The target is the ribonuclease VapC from Actinomycetota.

Target sequence: MRRVFVDTGAFVAMRNRAEIEHLAARRTMGALIEAGVGLFTSNYVVAETYTALLVRAGRGEAVAWGTAFRAGRALELVRVDERVEDEAWSIIVAHQDKAWSYVDATSFALMEREGTDEAFAFDRDFTQRGLRVHPRASS

Starting minibinder sequence: SAERLERVLSQVLLFFPIDVAKEMENDEEFRSLLEEFRRFISKGYMERAVKAFRRLLFYLAEKYGIPEPRGIARAIEREYEESKRRRRQ

Here is the predicted structure of the unmutated complex.
Amino acid sequence: MRRVFVDTGAFVAMRNRAEIEHLAARRTMGALIEAGVGLFTSNYVVAETYTALLVRAGRGEAVAWGTAFRAGRALELVRVDERVEDEAWSIIVAHQDKAWSYVDATSFALMEREGTDEAFAFDRDFTQRGLRVHPRASS
Amino acid sequence: SAERLERVLSQVLLFFPIDVAKEMENDEEFRSLLEEFRRFISKGYMERAVKAFRRLLFYLAEKYGIPEPRGIARAIEREYEESKRRRRQ
């Protein structure tokens, strides 16, 4: 079964109408649901998403999203453990020409461990990593 | 399966903006459709549950805007028909 990692930007774009990527995010989610893929994310992305919504959309939106996420059926939550953190640090050290965030590095490490290269994301870091990113860019 | 239907519904609902989610809390038609769907799930009436899910999905699409509800519905119906065929064997 295909598994697709969901990044912070996807959650924020879906949840906040003011985001420039809002409509693209909703269409992408519809396509992923139709394809029947397994959706998962990490506890680090959850923490980052809550904070991003708090700052950009306010406490009401952040709490509503968190409550819905914690109700627990939409996505699988995979926890970043010490081994994933170690792998993420190795990724950071090995890519001296990149400015990848710590959270993104943990996402890359987790995706490797989970055996997937597909992500629902808007952050350029995922494309720079060479991952298959949804939505696909038009050329 | 019942778990698949609940998961898809949760995925659809997780991604609505807060203003839509608040409007839905006071939407009696949504609540009625959801209750019917969950009743069929709880009783194991899977064919009826799939049909109720389709009605719920199209209601959400028309009132609150979900792109491509027909594609999602077809995917769910195909999965149900395949699982029904396997149970006969």

All structures and all changes in binding described here are computed predictions rather than measurements.

## Leu14→Gln

For the binder in complex with VapC, Leu14→Gln is predicted to reduce affinity. Leu14, in the binder's first helix, rests against target Ala68, Phe69 and Ala74, while its backbone hydrogen-bonds to target Arg15. With glutamine, no bound arrangement is predicted with confidence. A polar amide probably suits this nonpolar patch poorly, and the starting design remains the incumbent.

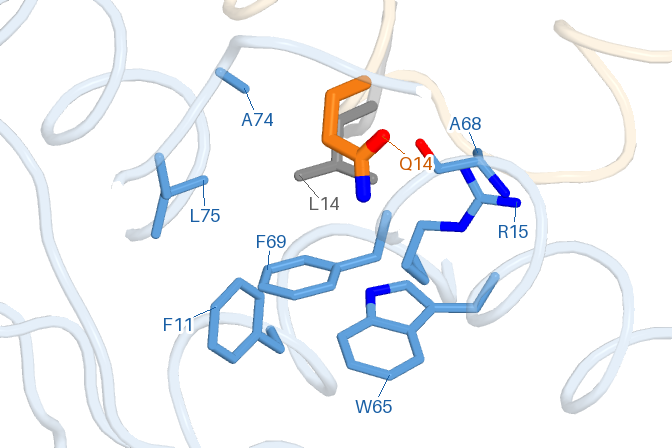
Binder Leu14→Gln, with the old side chain gray, the new one orange, and target residues including Trp65, Ala68, Phe69 and Ala74 blue. These views use one predicted model apiece and draw its polar contacts as dashes; the text follows the consensus of the predictions, so the two can differ.

## Val8→Thr

The prediction for Val8→Thr is affinity-neutral, so the change is not kept. Val8, also in helix 1, lies against target Ile33, which the similarly shaped but more polar threonine only grazes. Elsewhere, binder Ile18 shifts from target Glu61 and Ala64 to Arg15. The valine's contact seems to contribute little.

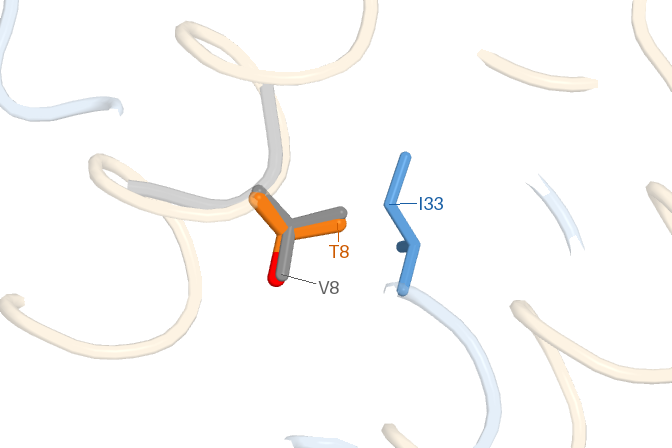
Binder Val8→Thr beside target Ile33.

## Arg4→Ser

The binder bearing Arg4→Ser is expected to engage the target less tightly than the incumbent does. Arg4, near the start of helix 1, makes only glancing contact with target Ile33 and Gly36, yet the serine variant cannot be placed reliably on the target. The contacts do not explain the loss, and arginine stays.

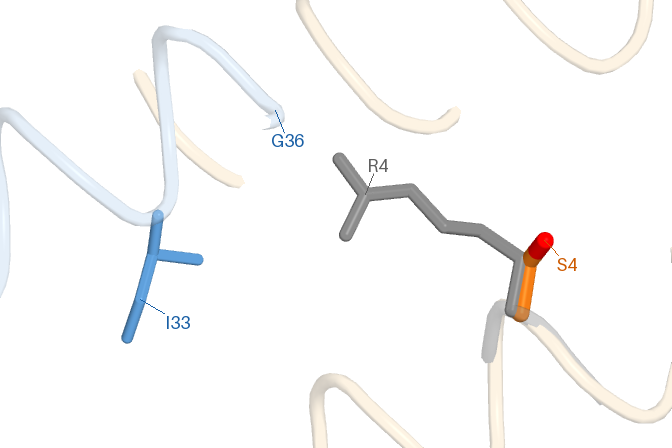
Binder Arg4→Ser near target Ile33 and Gly36.

## Asp19→Ser

Modeled next is Asp19→Ser, which appears to leave binding about the same. Asp19, in the loop after helix 1, forms a salt bridge with target Arg17, whereas serine merely brushes Arg17 and Glu61. The bridge may be worth little, as is common when water competes for both charges. The incumbent stands.

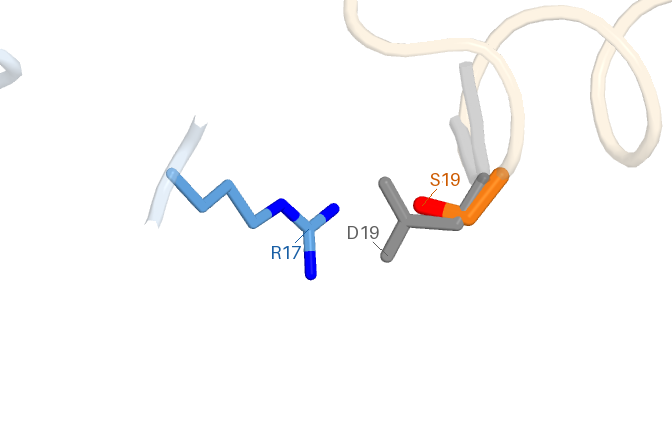
Binder Asp19→Ser beside target Arg17.

## Val8→Lys

In the computed complex, Val8→Lys is an affinity-neutral change. Lysine trades valine's packing against target Ile33 for a hydrogen bond to that residue's backbone, and binder Ile18 again moves from target Glu61 and Ala64 to Arg15. Position 8 seems to tolerate quite different side chains, but with no gain the valine remains.

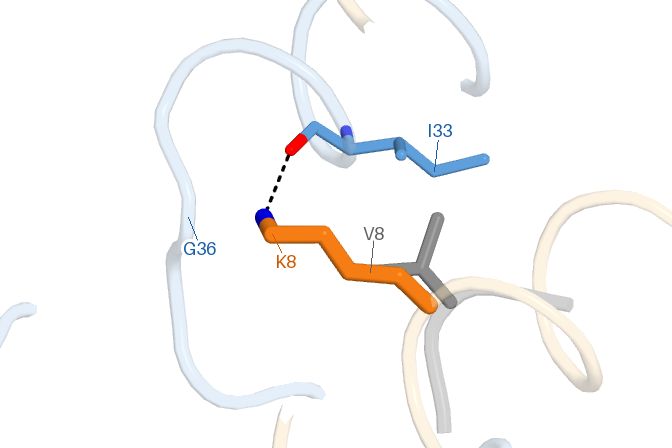
Binder Val8→Lys with target Ile33 and Gly36.

## Leu13→Ile

Leu13→Ile is predicted to be affinity-neutral and is not adopted. At this helix 1 position, both isomers scarcely reach target Arg15, so moving the side chain's branch point probably matters little. Binder Ile18 once more exchanges target Glu61 and Ala64 for Arg15, with no evident effect.

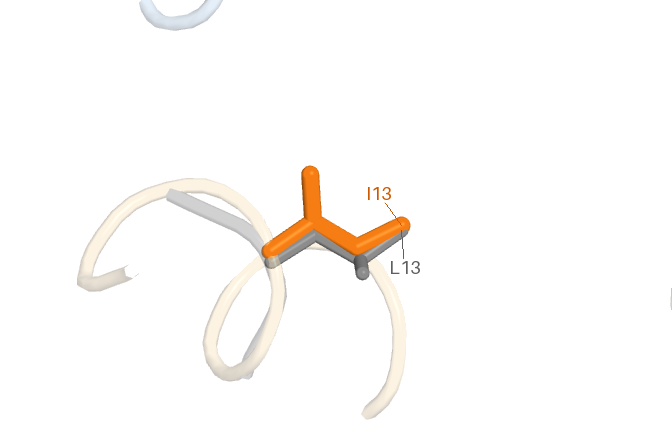
Binder Leu13→Ile, with no target residue near enough to be drawn.

## Glu6→Val

With Glu6→Val, the binder is predicted to hold the target less tightly than the incumbent does. Glu6 in helix 1 makes a salt bridge with target Arg73, and the valine variant has no dependable bound structure. Loss of the charge pair is a plausible cause, although valine's weaker preference for helices could also contribute. Glutamate is retained.

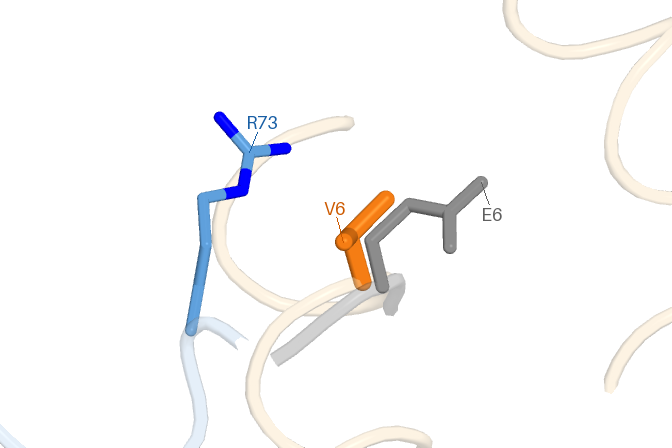
Binder Glu6→Val beside target Arg73.

## Gln11→Asn

When Gln11→Asn is modeled, it appears to impair binding severely. Gln11 reaches from helix 1 to lie among target Met29, Ile33, Leu39 and Ala74, and hydrogen-bonds to the backbone of Ala74. The asparagine variant yields no convincing complex and is dropped. Asparagine has the same amide on a side chain one carbon shorter, which suggests that reach matters here.

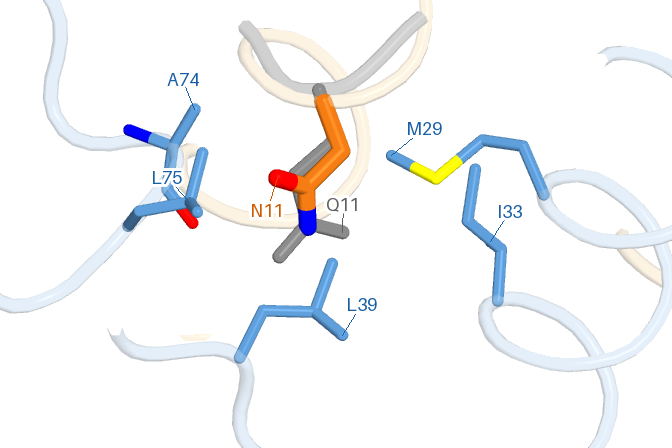
Binder Gln11→Asn among target Met29, Ile33, Leu39, Ala74 and Leu75.

## Gln11→Glu

For the bound pair, Gln11→Glu is computed to be a strongly affinity-reducing change. Glutamine's well-defined seat against target Ala74 and its neighbors gives way to an uncertain placement of the binder. Glutamate matches glutamine in length, but it cannot donate a hydrogen bond and would bring a charge into nonpolar surroundings. Either could account for the loss, and Gln11 stays.

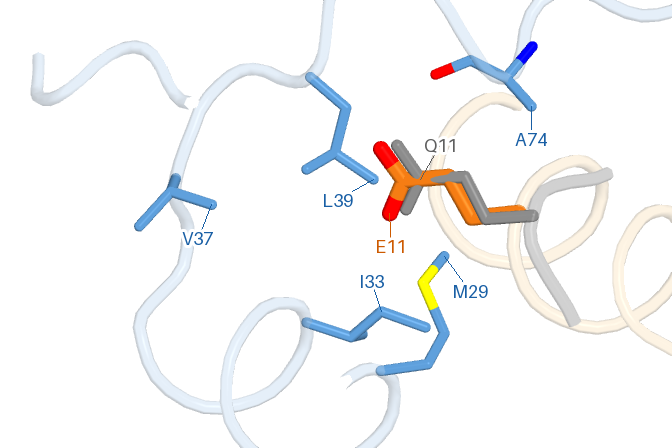
Binder Gln11→Glu among target Met29, Ile33, Val37, Leu39 and Ala74.

## Gly71→Ala

The prediction for Gly71→Ala is reduced affinity, so glycine is kept. Gly71 in helix 5 hardly meets target Glu34, while alanine presses against it. The added methyl group may crowd the acidic side chain, though the contacts alone do not settle this. More contact need not make a better design.

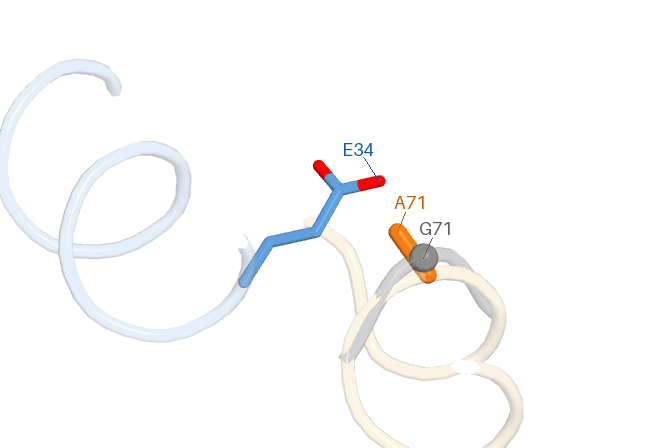
Binder Gly71→Ala beside target Glu34.

## Glu68→Asn

The binder bearing Glu68→Asn is predicted to engage the target more tightly than the incumbent does. Glu68, in the loop before helix 5, holds its negative charge close to that of target Glu34. Asparagine is neutral and hydrogen-bonds to Glu34, so a likely repulsion becomes an attraction. This variant is the new incumbent, and Asn68 is carried forward.

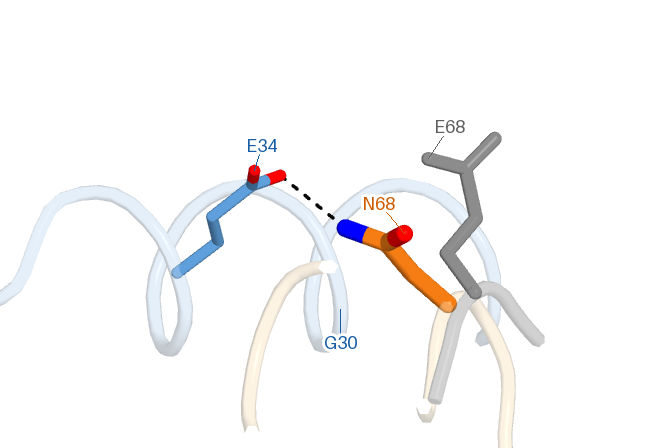
Binder Glu68→Asn with target Gly30 and Glu34.

## Leu13→Phe

Modeled in this case is Leu13→Phe, and it appears to enhance binding. In the incumbent, Leu13 has no lasting contact with the target, whereas Phe13 hydrogen-bonds through its backbone to target Arg15. Binder Leu14 gains packing against target Trp65 and Leu75, and binder Phe15 against target Val6. Meanwhile, binder Ile18 leaves target Glu61, and binder Asp19 loses its bridge to target Arg17.

The benefit may be indirect, with the ring settling the end of helix 1 in a way isoleucine does not. The incumbent now carries Phe13 and Asn68.

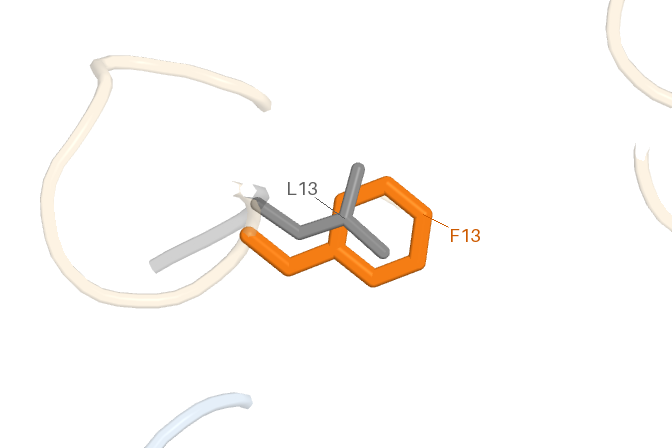
Binder Leu13→Phe, with no target residue close enough to appear.

## Pro67→Met

In complex with the target, the Pro67→Met variant is predicted to lose a great deal of affinity. Pro67, in the loop before helix 5, leans on target Arg26, and so does methionine. Farther off, binder Phe13, Leu14 and Phe15 lose their respective contacts with target Arg15, Leu75 and Val6, while binder Gln11 gains target Met29 and binder Ile18 gains target Arg15. Proline's rigid ring may hold the loop in a shape that helps seat the whole binder. The change is discarded.

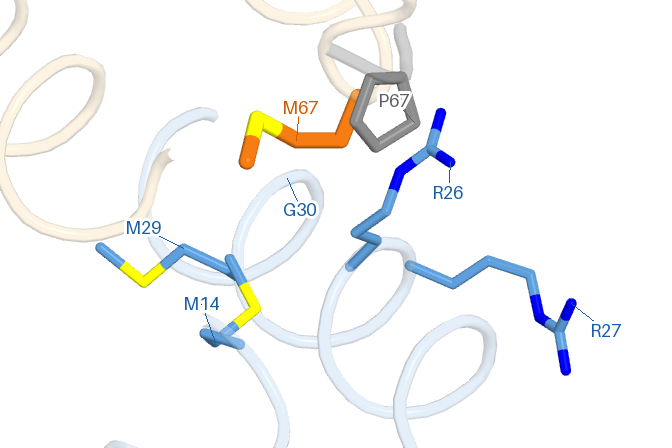
Binder Pro67→Met with target Met14, Arg26, Arg27, Met29 and Gly30.

## Pro67→Ser

Pro67→Ser is computed to be affinity-reducing. Serine gives up proline's packing against target Arg26 and only skims Arg26, Arg27 and Gly30. Binder residues 13 to 15 lose the same contacts as with methionine, although binder Gln11 picks up target Met29 and binder Ile18 picks up target Glu61. Since a large and a small replacement both fall short, backbone restraint is a likelier explanation than size. Proline stays.

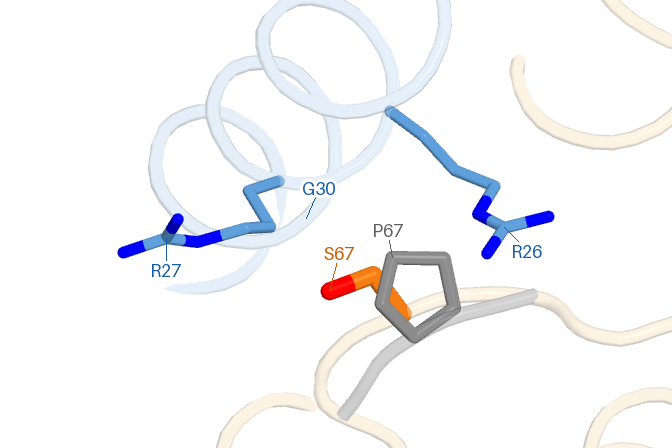
Binder Pro67→Ser near target Arg26, Arg27 and Gly30.

## Gln11→Phe

Carrying Gln11→Phe, the binder is expected to engage the target far less tightly than the incumbent does. The ring keeps glutamine's packing against target Ile33, Leu39 and Ala74 and adds Met29 and Leu75, but it cannot hydrogen-bond to the Ala74 backbone. Binder Leu14 loses target Ala74 and Leu75, and binder Phe13 loses target Arg15, while binder Ile18 returns to target Glu61 and Ala64.

The ring probably both removes a polar anchor and displaces its neighbor. Together with the asparagine and glutamate variants, this points to a need for glutamine's neutral amide at its full reach, and the incumbent is unchanged.

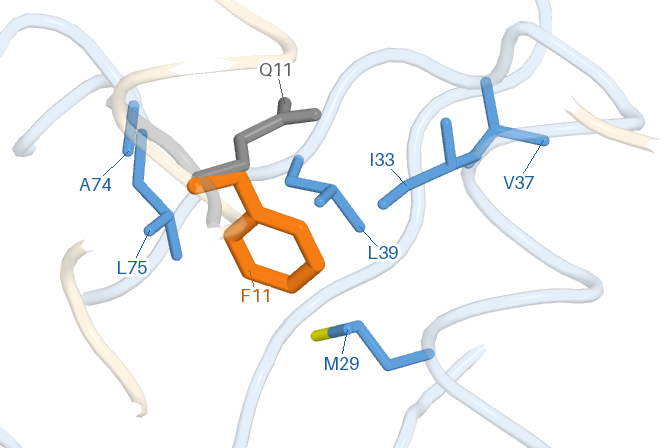
Binder Gln11→Phe among target Met29, Ile33, Leu39, Ala74 and Leu75.

## Ile72→Thr

As modeled, Ile72→Thr appears to impair binding greatly. Ile72 in helix 5 sits against target Ile33 and Glu34, and with threonine no trustworthy binding mode emerges. The smaller, more polar side chain presumably covers the hydrophobic Ile33 less well. Isoleucine is kept.

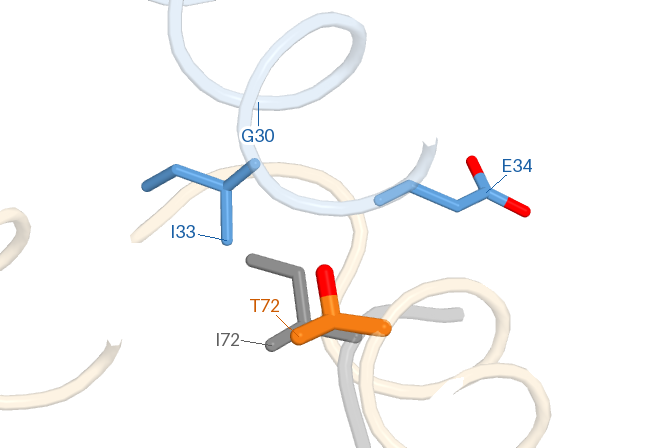
Binder Ile72→Thr with target Gly30, Ile33 and Glu34.

## Asn68→His

For the binder on its target, Asn68→His is predicted to reduce affinity sharply. Histidine gives up the hydrogen bond to target Glu34, bonding instead to the backbone of target Arg27 and lying against Arg27, Gly30 and Ala31. Binder Phe13 loses target Arg15, and binder Leu14 loses target Trp65 and Leu75, although binder Gln11 and Ile18 gain some packing. The new contacts apparently cannot replace the old ones, which fits the idea that position 68 serves best as a partner for Glu34. Asn68 remains.

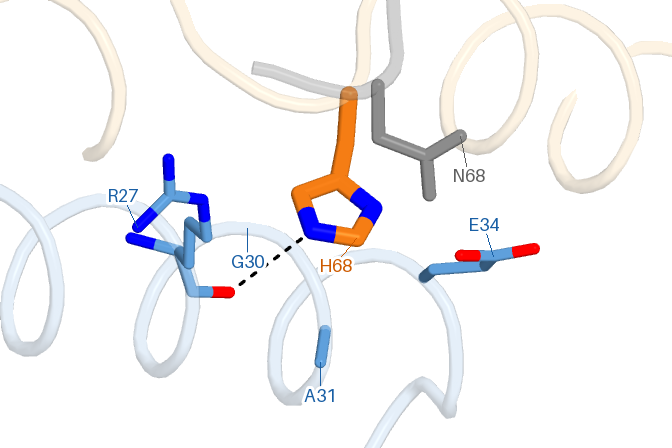
Binder Asn68→His with target Arg27, Gly30, Ala31 and Glu34.

## Leu14→Phe

The prediction for Leu14→Phe is enhanced affinity. Phenylalanine preserves leucine's packing against target Trp65, Ala68, Phe69, Ala74 and Leu75 and also reaches target Phe11. There are costs: binder residues 13 and 14 no longer hydrogen-bond to target Arg15, binder Gln11 loses its bond to the target's Ala74 backbone, and binder Phe15 leaves target Val6.

Filling this aromatic-rich pocket more completely seems to outweigh those losses, consistent with the poor showing of polar glutamine here. It also suggests that the hydrogen bond is only part of Gln11's value. The variant becomes the incumbent.

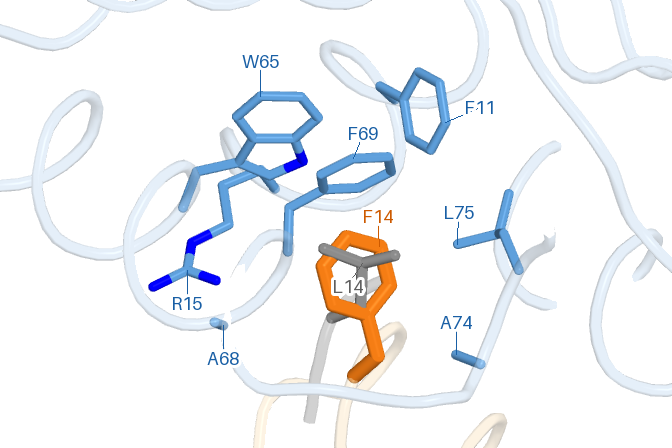
Binder Leu14→Phe among target Phe11, Trp65, Ala68, Phe69, Ala74 and Leu75.

## The resulting design

The best design overall combines Glu68→Asn, Leu13→Phe and Leu14→Phe. It is predicted to bind far better than the starting design, and its interface is modeled with confidence.

Final sequence: SAERLERVLSQVFFFFPIDVAKEMENDEEFRSLLEEFRRFISKGYMERAVKAFRRLLFYLAEKYGIPNPRGIARAIEREYEESKRRRRQ

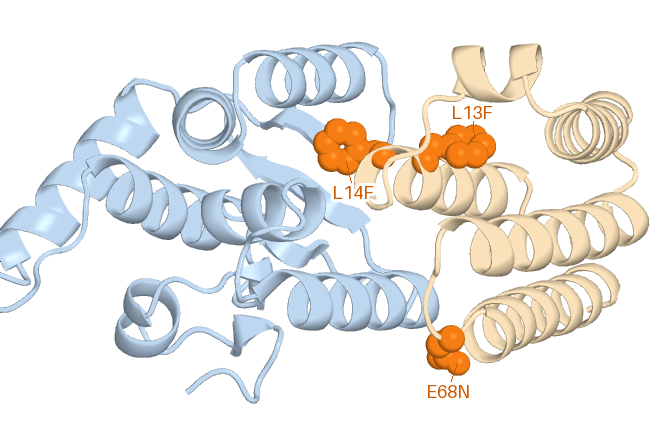
The whole final complex, with the target pale blue, the binder pale orange, and side chains that differ from the start shown as orange spheres.

## What the target wants from a binder

The predictions favor a hydrophobic center at the end of binder helix 1. Position 14 does best with an aromatic ring in the pocket lined by target Phe11, Trp65, Phe69 and Leu75. Binder Phe15 and Phe16 extend that surface over target Met14 and Met29, though neither is varied here. Phenylalanine is also favored at position 13, probably for an indirect reason. Position 11 prefers glutamine, lying against target Ile33, Leu39 and Ala74, to a shorter, acidic or aromatic replacement.

The other major patch faces the target helix that runs through Arg26 to Glu34. There the predictions favor a binder with proline at 67, a small neutral hydrogen-bond donor at 68, glycine at 71 and hydrophobic isoleucine at 72. They also favor keeping binder Arg4 and Glu6, whereas positions 8 and 19 tolerate the changes tried.

The predictions argue against a negative charge facing target Glu34, polar side chains at binder positions 14 and 72, and added bulk at 11, 68 or 71, even when that bulk creates new contacts.